# Nanobody mutations against a Microvirga TonB C-terminal domain-containing protein

The target was the TonB C-terminal domain-containing protein from Microvirga.

Target sequence: MFVLMGAIPAQALSKSEKTALVGILVAQIARCYSPAPGQTEAAIIKLHLERNGSVADLQVLEPQPNSETNQAVIQAAERAIRRCAHFEIPAKFGASYDLWKRVTIQLGR

Starting nanobody, numbered sequentially along the chain: QVQLVESGGRLVQTGGSLRLSCAASGDTDSINVIGWFRQAPGKEREFVAAIILSEDLTYYADSVAGRFTISRDNAKNTVALQMNSLKPEDTAIYYCAAVLKDSRYYEFGYWGQGTQVTVSS

Structure prediction before any mutation:
């Protein structure tokens, strides 16, 4: 094993890096999202991102699909991710991939 | 904790230009993202543009890309939306909104009261 790996720190996202990454994700998702007509509640979703920024998986955590209104909210969130199946993540966040490969977001405006 | 006030909305002719401003006050150091949204009568509110303040990265809705520019104004607490080549379809109330650095969920949690933009033919 080459010792240079130990000289390149693998660390948690700093506060400034987390702040920037959150903003990058929120802004890009906002481009693709249209709320369901009459929507009053948010969808909470979990994304698994690949290292290149592509969406590998989507899980809707809230709401439950137990009404037509909730189903419409879920469908709007799924449509947004289908439209934005790839996020542009600046290269400087590559070393921190393990910290952003799974993110939880709220959609509901 | 954070207050946002839009200004600059008015009546303009098709093809004209207009500059909106979003002034933030309160705990402005806590702001991560400023975004612009708009809502036309009878329609849902839609995204227009956003700027990530720490990175000066910007994002635009497809419908405005190439015509609108979001930027920081000379005052650090002010974000501008320069709107060029305006169309009647751009008629709406324009809102600025903020994402805070410590939000539990990634969301625009603070909103201004809106400024009316009307584009006549």
């Amino acid at each position: 094993m080459f010792v240079l790996m130990g000289a390149i720190p693998a660390q948690a996202l700093s506060k400034s890096e987390k702040t920037a990454l959150v903003g990058i994700l929120v802004a890009q998702i906002a481009r693709c999202y249209s709320p369901a007509p009459g929507q009053t509640e948010a969808a909470i979703i979990k994304l698994h991102l690949e290292r290149n920024g592509s969406v590998a998986d989507l899980q809707v955590l809230e709401p439950q699909p137990n009404s037509e209104t909730n189903q419409a909210v879920i469908q709007a969130a799924e449509r947004a991710i289908r439209r934005c199946a790839h996020f542009e993540i600046p290269a400087k966040f590559g070393a921190s991939y393990d910290l952003w490969k799974r993110v939880t977001i709220q959609l509901g405006r | 904790q954070v207050q946002l006030v839009e200004s600059g909305g008015r009546l303009v002719q098709t093809g004209g230009s207009l500059r909106l401003s979003c002034a933030a006050s309160g705990d402005t150091d806590s702001i991560n993202v400023i975004g612009w949204f708009r809502q036309a009568p009878g329609k849902e509110r839609e995204f227009v543009a956003a700027i990530i303040l720490s990175e000066d990265l910007t994002y635009y809705a497809d419908s405005v890309a190439g015509r609108f520019t979001i930027s920081r104004d000379n005052a650090k607490n002010t974000v501008a939306l320069q709107m060029n080549s305006l169309k009647p379809e751009d008629t709406a109330i324009y809102y600025c909104a903020a994402v805070l650095k410590d939000s539990r969920y990634y969301e625009f949690g603070y909103w201004g009261q809106g400024t009316q933009v009307t584009v006549s033919s």

All structures and binding effects described here were predicted by computation, and none was measured.

## Step 1: N32M+E55S

N32M+E55S made the nanobody a much poorer predicted binder. In CDR1, N32 had rested against target T19 and hydrogen-bonded to its backbone, while E55 in CDR2 had touched target A20 and formed a salt bridge with target K92. Methionine lacks the amide and serine the charge for those bonds, but the variant could not be placed reliably, and neither mutation could be singled out.

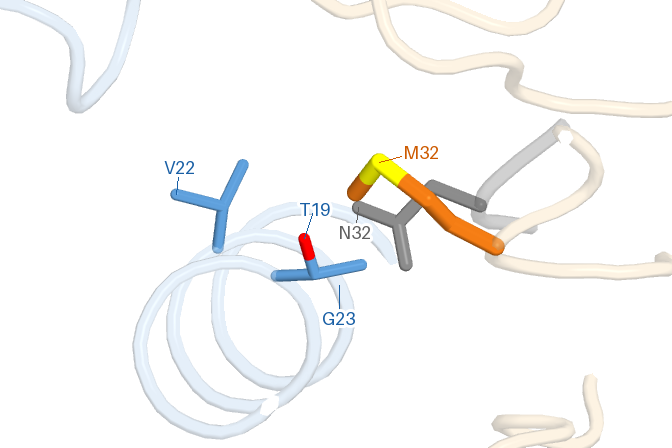
N32M near target T19, V22 and G23, with the old side chain in gray, the new one in orange and target residues in blue. These views use one predicted model apiece and draw its polar contacts as dashes; the text goes by what most predictions agree on, which may be fewer bonds.

## Step 2: Y105D+Y106Q

Y105D+Y106Q was predicted to destabilize the complex severely. Both tyrosines lay in CDR3, Y105 against target I44, T104 and Q106, and Y106 against target V22, V26 and I105. Exchanging both rings for smaller polar groups may have removed too much packing at once, and no dependable binding mode emerged.

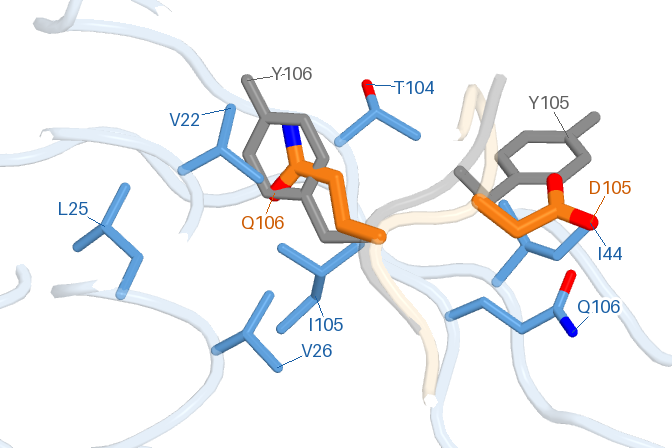
Y105D+Y106Q laid onto the earlier pose, near target V22, V26, I44, T104, I105 and Q106.

## Step 3: E55Q+Y106D+F108L

With E55Q+Y106D+F108L, the design ranked far lower. The mutations neutralized the partner of target K92, put a charge where tyrosine had met target V22, V26 and I105, and shrank the CDR3 side chain touching target V26. Any of these could have contributed, and the variant's position on the target was uncertain.

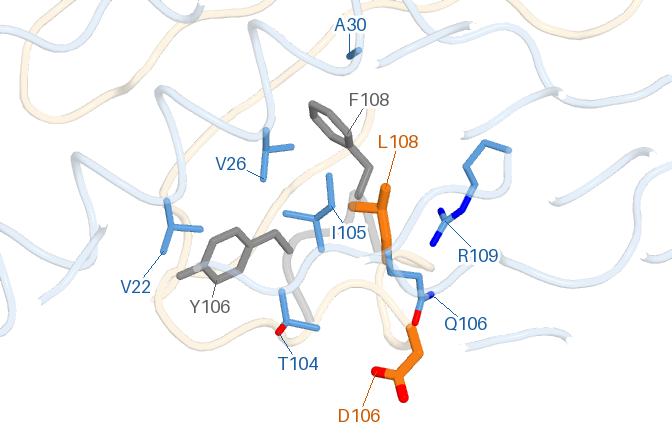
Y106D+F108L laid onto the earlier pose, near target V22, V26, I105 and Q106.

## Step 4: V33I

V33I alone gave a much poorer predicted binder. V33 in CDR1 had sat against target G23, where the absence of a side chain lets a partner approach the helix closely. Isoleucine's extra carbon may have been too much for that fit, although the model offered no trustworthy arrangement in which to check.

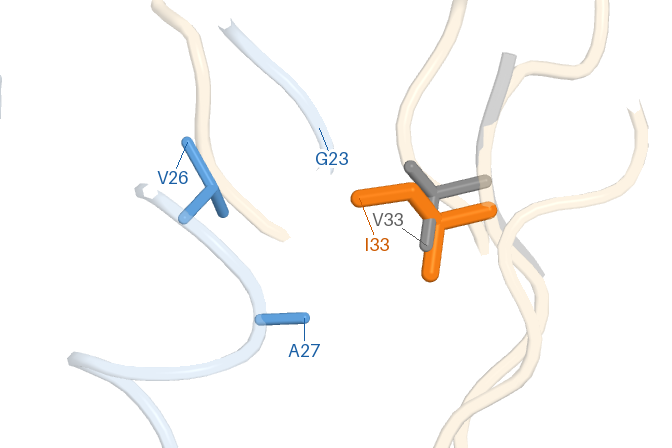
V33I near target G23, V26 and A27.

## Step 5: A50M+Y59R

A50M+Y59R ranked far below the starting design. In CDR2, A50 had only grazed target A27, whereas Y59 had covered target A27, Q28 and R31 and hydrogen-bonded to Q28. Methionine added bulk and arginine brought a positive charge near target R31. Either might explain why no convincing complex was found.

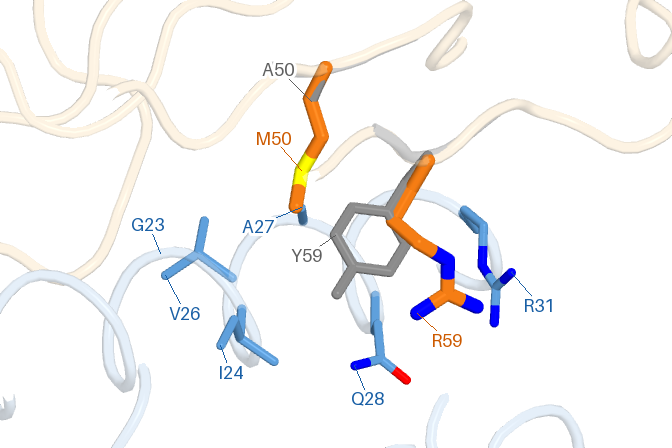
A50M+Y59R laid onto the earlier pose, near target I24, A27, Q28 and R31.

## Step 6: A50F

On its own, A50F was predicted to destabilize the complex greatly. The variant could not be docked with confidence. Alanine's faint contact with target A27 therefore probably did not mark a cavity large enough for an aromatic ring.

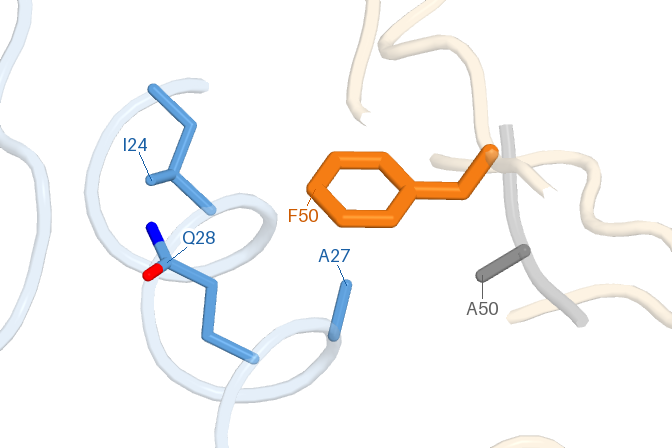
A50F near target I24, A27 and Q28.

## Step 7: E55R+Y59R

The pair E55R+Y59R yielded a far poorer predicted binder. One arginine replaced the acidic partner of target K92, and the other replaced the ring lying against target R31. Repulsion at either site was plausible, but the modelled placement was too uncertain to show it.

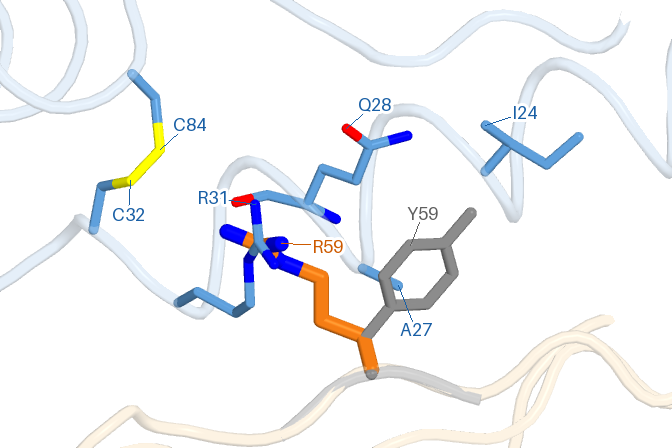
Y59R laid onto the earlier pose, near target A27, Q28 and R31.

## Step 8: K101S+Y105F+F108N

K101S+Y105F+F108N ranked much lower. In CDR3, K101 had leaned on target T19, Y105 on target I44, T104 and Q106, and F108 on target V26. Two side chains became small and polar, and the tyrosine lost its hydroxyl. Reduced packing was a possible cause, though no reliable structure resulted. The starting nanobody remained the best design so far.

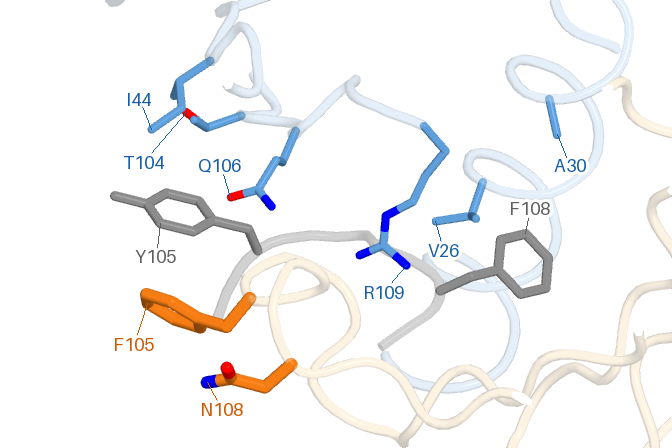
Y105F+F108N laid onto the earlier pose, near target V26, I44, T104 and Q106.

## Step 9: I52V

I52V produced a better predicted binder and was carried forward. Valine at this CDR2 position touched target G23 and I24, just as isoleucine had, so the contacts did not explain the gain. A slightly smaller hydrophobic group may have fitted more comfortably against the helix.

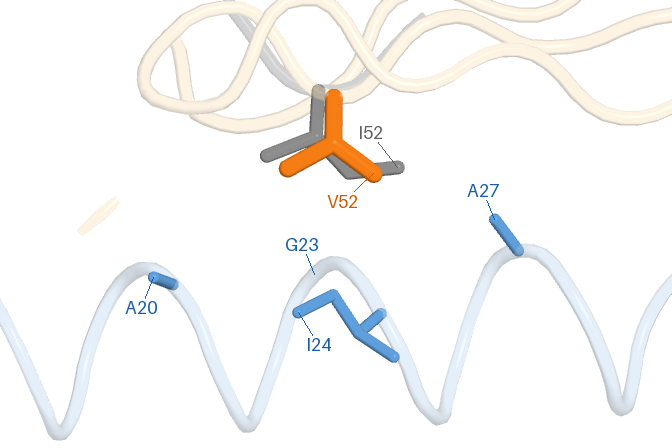
I52V near target A20, G23, I24 and A27.

## Step 10: L57Y+E107W

Added to V52, L57Y+E107W was predicted to stabilize the complex, and it became the best design so far. In CDR2, Y57 kept leucine's contact with target I24 and also reached target P90. In CDR3, E107 had hydrogen-bonded to target Q106, whereas W107 spread across target V26, I29, A30, Y33, Q106, L107 and G108.

The broad indole seemed well suited to this largely nonpolar patch, although its contribution was not separated from that of Y57. The gain came despite the lost hydrogen bond and the loss of contact between nanobody Y106 and target V26.

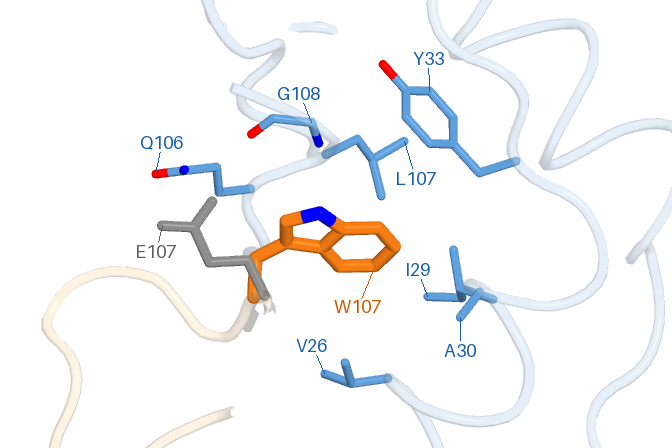
E107W near target V26, I29, A30, Y33, Q106, L107 and G108.

## Step 11: A50L+Y106I

A50L+Y106I ranked far lower than the best design so far. L50 pressed against target A27, which alanine had scarcely reached. I106 met target V22, L25, V26 and I105, where tyrosine had by then touched only V22. The added contacts thus did not account for the result. Crowding at nanobody position 50 would be consistent with A50F, but I106 could also have contributed.

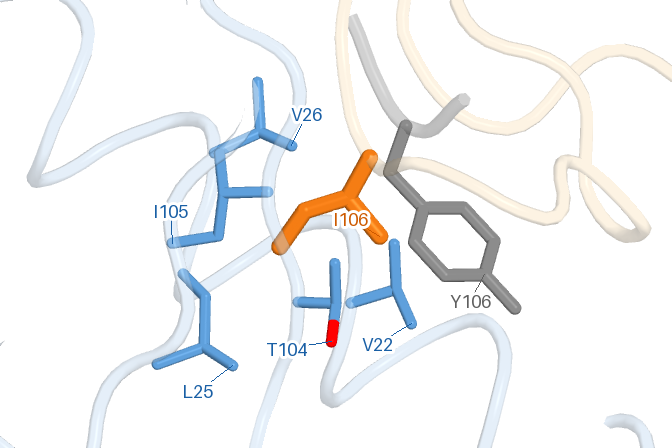
Y106I near target V22, L25, V26 and I105.

## Step 12: E55G+R104E+Y106N

E55G+R104E+Y106N gave a better predicted binder, and all three mutations were retained. G55 gave up the salt bridge to target K92, and CDR3 position 104 had no lasting target contact as either arginine or glutamate. N106 lost tyrosine's packing on target V22 and only brushed target V26 and Q106.

New contacts appeared elsewhere, with nanobody V52 and S54 reaching target A20 and nanobody Y59 reaching target I24. A more flexible CDR2 or a less bulky CDR3 may have let the nanobody settle against the helix, but no single mutation could be credited.

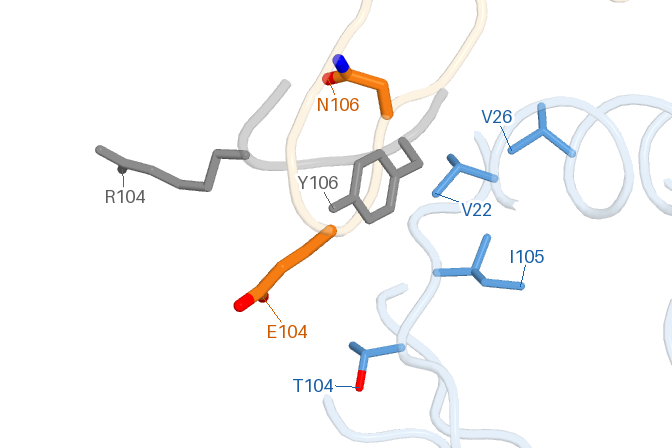
R104E+Y106N near target V22, V26, T104 and I105.

## Step 13: Y105R+N106S+W107Y

The design carrying Y105R+N106S+W107Y ranked lower. R105 barely reached target Q106, on which tyrosine had rested, and S106 made only glancing contact with target V22 and V26. Y107 lost the extensive footprint of tryptophan and merely skimmed target Q106. That loss was the likeliest cause, though it was not tested alone.

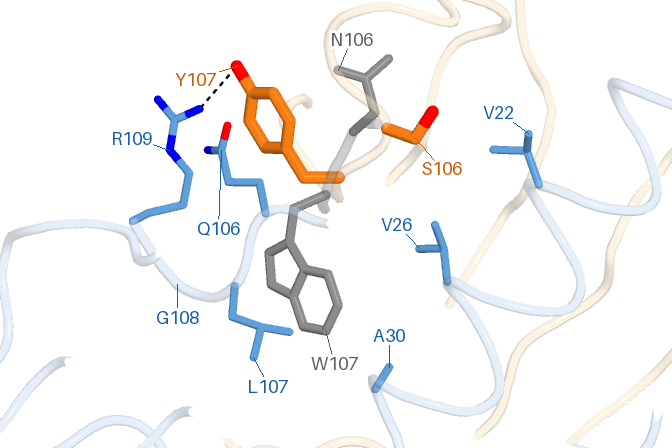
N106S+W107Y near target V22, V26, A30, Q106, L107 and G108.

## Step 14: Y105H

Y105H ranked about level with the best design so far and was not adopted. Histidine touched target Q106 more lightly than tyrosine had. Nanobody N106 gained contact with target V22 and a hydrogen bond to the backbone of target T104, while nanobody V52 and S54 lost target A20. These shifts may have offset one another.

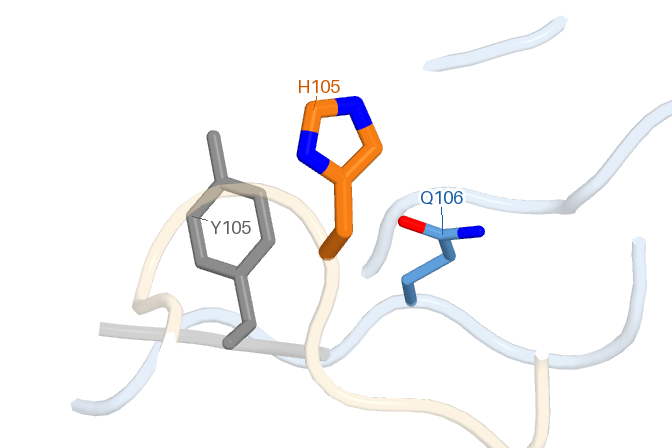
Y105H near target Q106, with the old binder laid onto the new pose.

## Step 15: V52I+N106Y

Restoring two starting residues through V52I+N106Y was predicted to destabilize the complex substantially. I52 touched the same target residues as valine, namely A20, G23 and I24, and Y106 returned to target V22 in place of asparagine's faint contacts. The contacts alone offered little explanation. Step 9 had favored valine at position 52, and extra bulk at either site may have hindered a close fit.

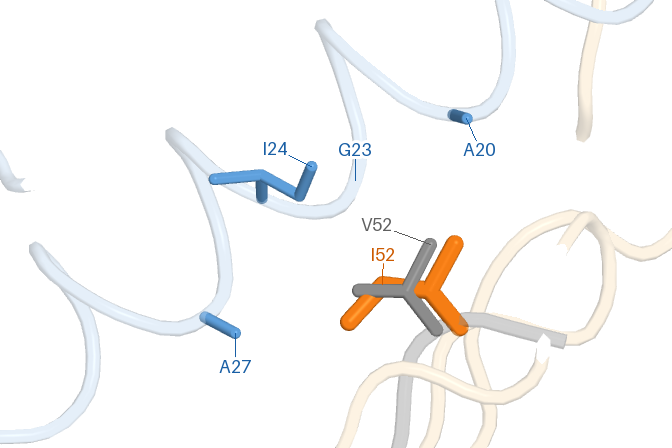
V52I near target A20, G23, I24 and A27.

## Step 16: Y105D+W107E

Y105D+W107E resulted in a much poorer predicted binder. Y105 had lain against target Q106 and W107 across the patch around target V26, I29, A30 and Y33, but neither acidic replacement held a persistent contact. Carboxylates are costly to remove from water and probably could not substitute for the rings on this surface.

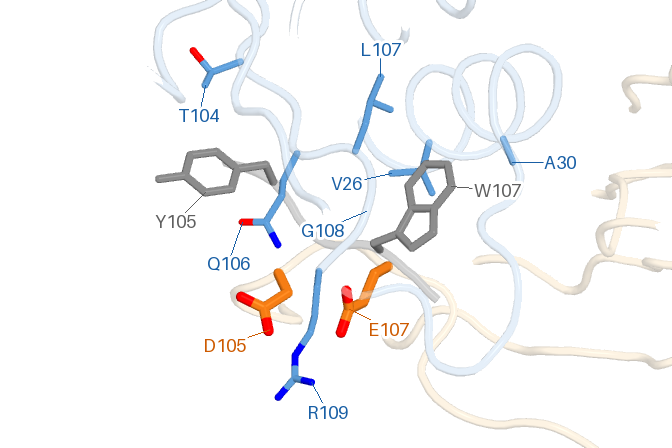
Y105D+W107E near target V26, A30, Q106, L107 and G108.

## Step 17: Y57P+Y59A

Y57P+Y59A ranked lower and was not kept. P57 retained target I24 but lost P90, and A59 retained target A27 but lost I24, Q28 and R31. Nanobody A50 gained contact with target A27, while nanobody V52 lost target A20. Removing both rings probably left too little of the helix covered, and proline may also have distorted CDR2.

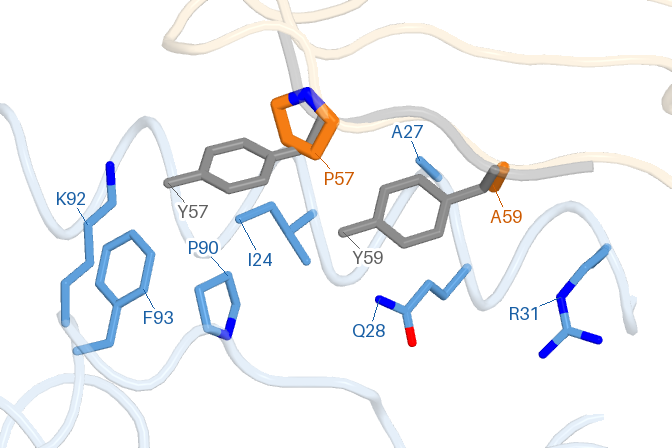
Y57P+Y59A near target I24, A27, Q28, R31 and P90.

## Final design

The best design overall came from step 12 and carried I52V+E55G+L57Y+R104E+Y106N+E107W. It was a far better predicted binder than the starting nanobody, and its interface was modelled with confidence.

Final sequence: QVQLVESGGRLVQTGGSLRLSCAASGDTDSINVIGWFRQAPGKEREFVAAIVLSGDYTYYADSVAGRFTISRDNAKNTVALQMNSLKPEDTAIYYCAAVLKDSEYNWFGYWGQGTQVTVSS

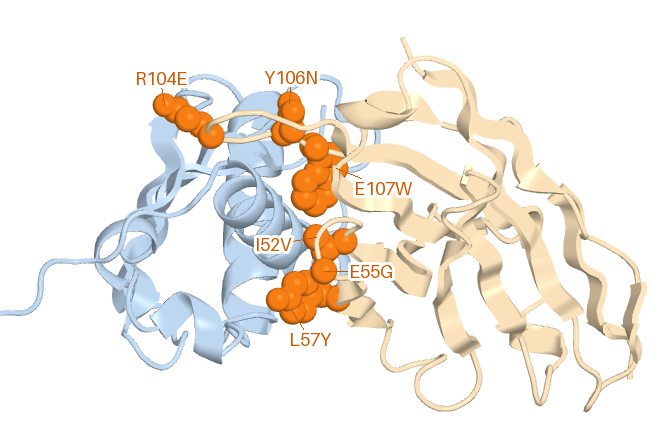
The final complex, with the target in pale blue, the nanobody in pale orange and side chains that differ from the start as orange spheres.

## What the predictions favored on this target

The predictions favored small side chains close to the target helix around G23 and A27, flanked by broad aromatic ones. On the nanobody, valine was preferred to isoleucine at positions 33 and 52, both facing target G23. Alanine appeared to suit position 50, since every variant that enlarged it ranked far lower.

Among the nanobody's aromatics, W107 made the widest contact, covering target V26, I29, A30, Y33 and Q106 to G108. Y57 spanned target I24 and P90, Y59 covered target I24, A27, Q28 and R31, and framework F47, which was never varied, met target A30 and R31. Position 105, beside target Q106, accepted tyrosine or histidine about equally. At the other end of the site, nanobody N32 and S54 hydrogen-bonded to the backbone of target T19 and S16, respectively, and nanobody K101 rested on target T19.

The starting salt bridges to target K92 and R109 were absent from the best design, which also carried a small polar asparagine at nanobody position 106. The predictions argued against added bulk at nanobody positions 33, 50 and 52 and, on evidence from combined mutations only, against arginine at 59, acidic residues at 105 and 107, and removal of the rings at 57, 59 and 107.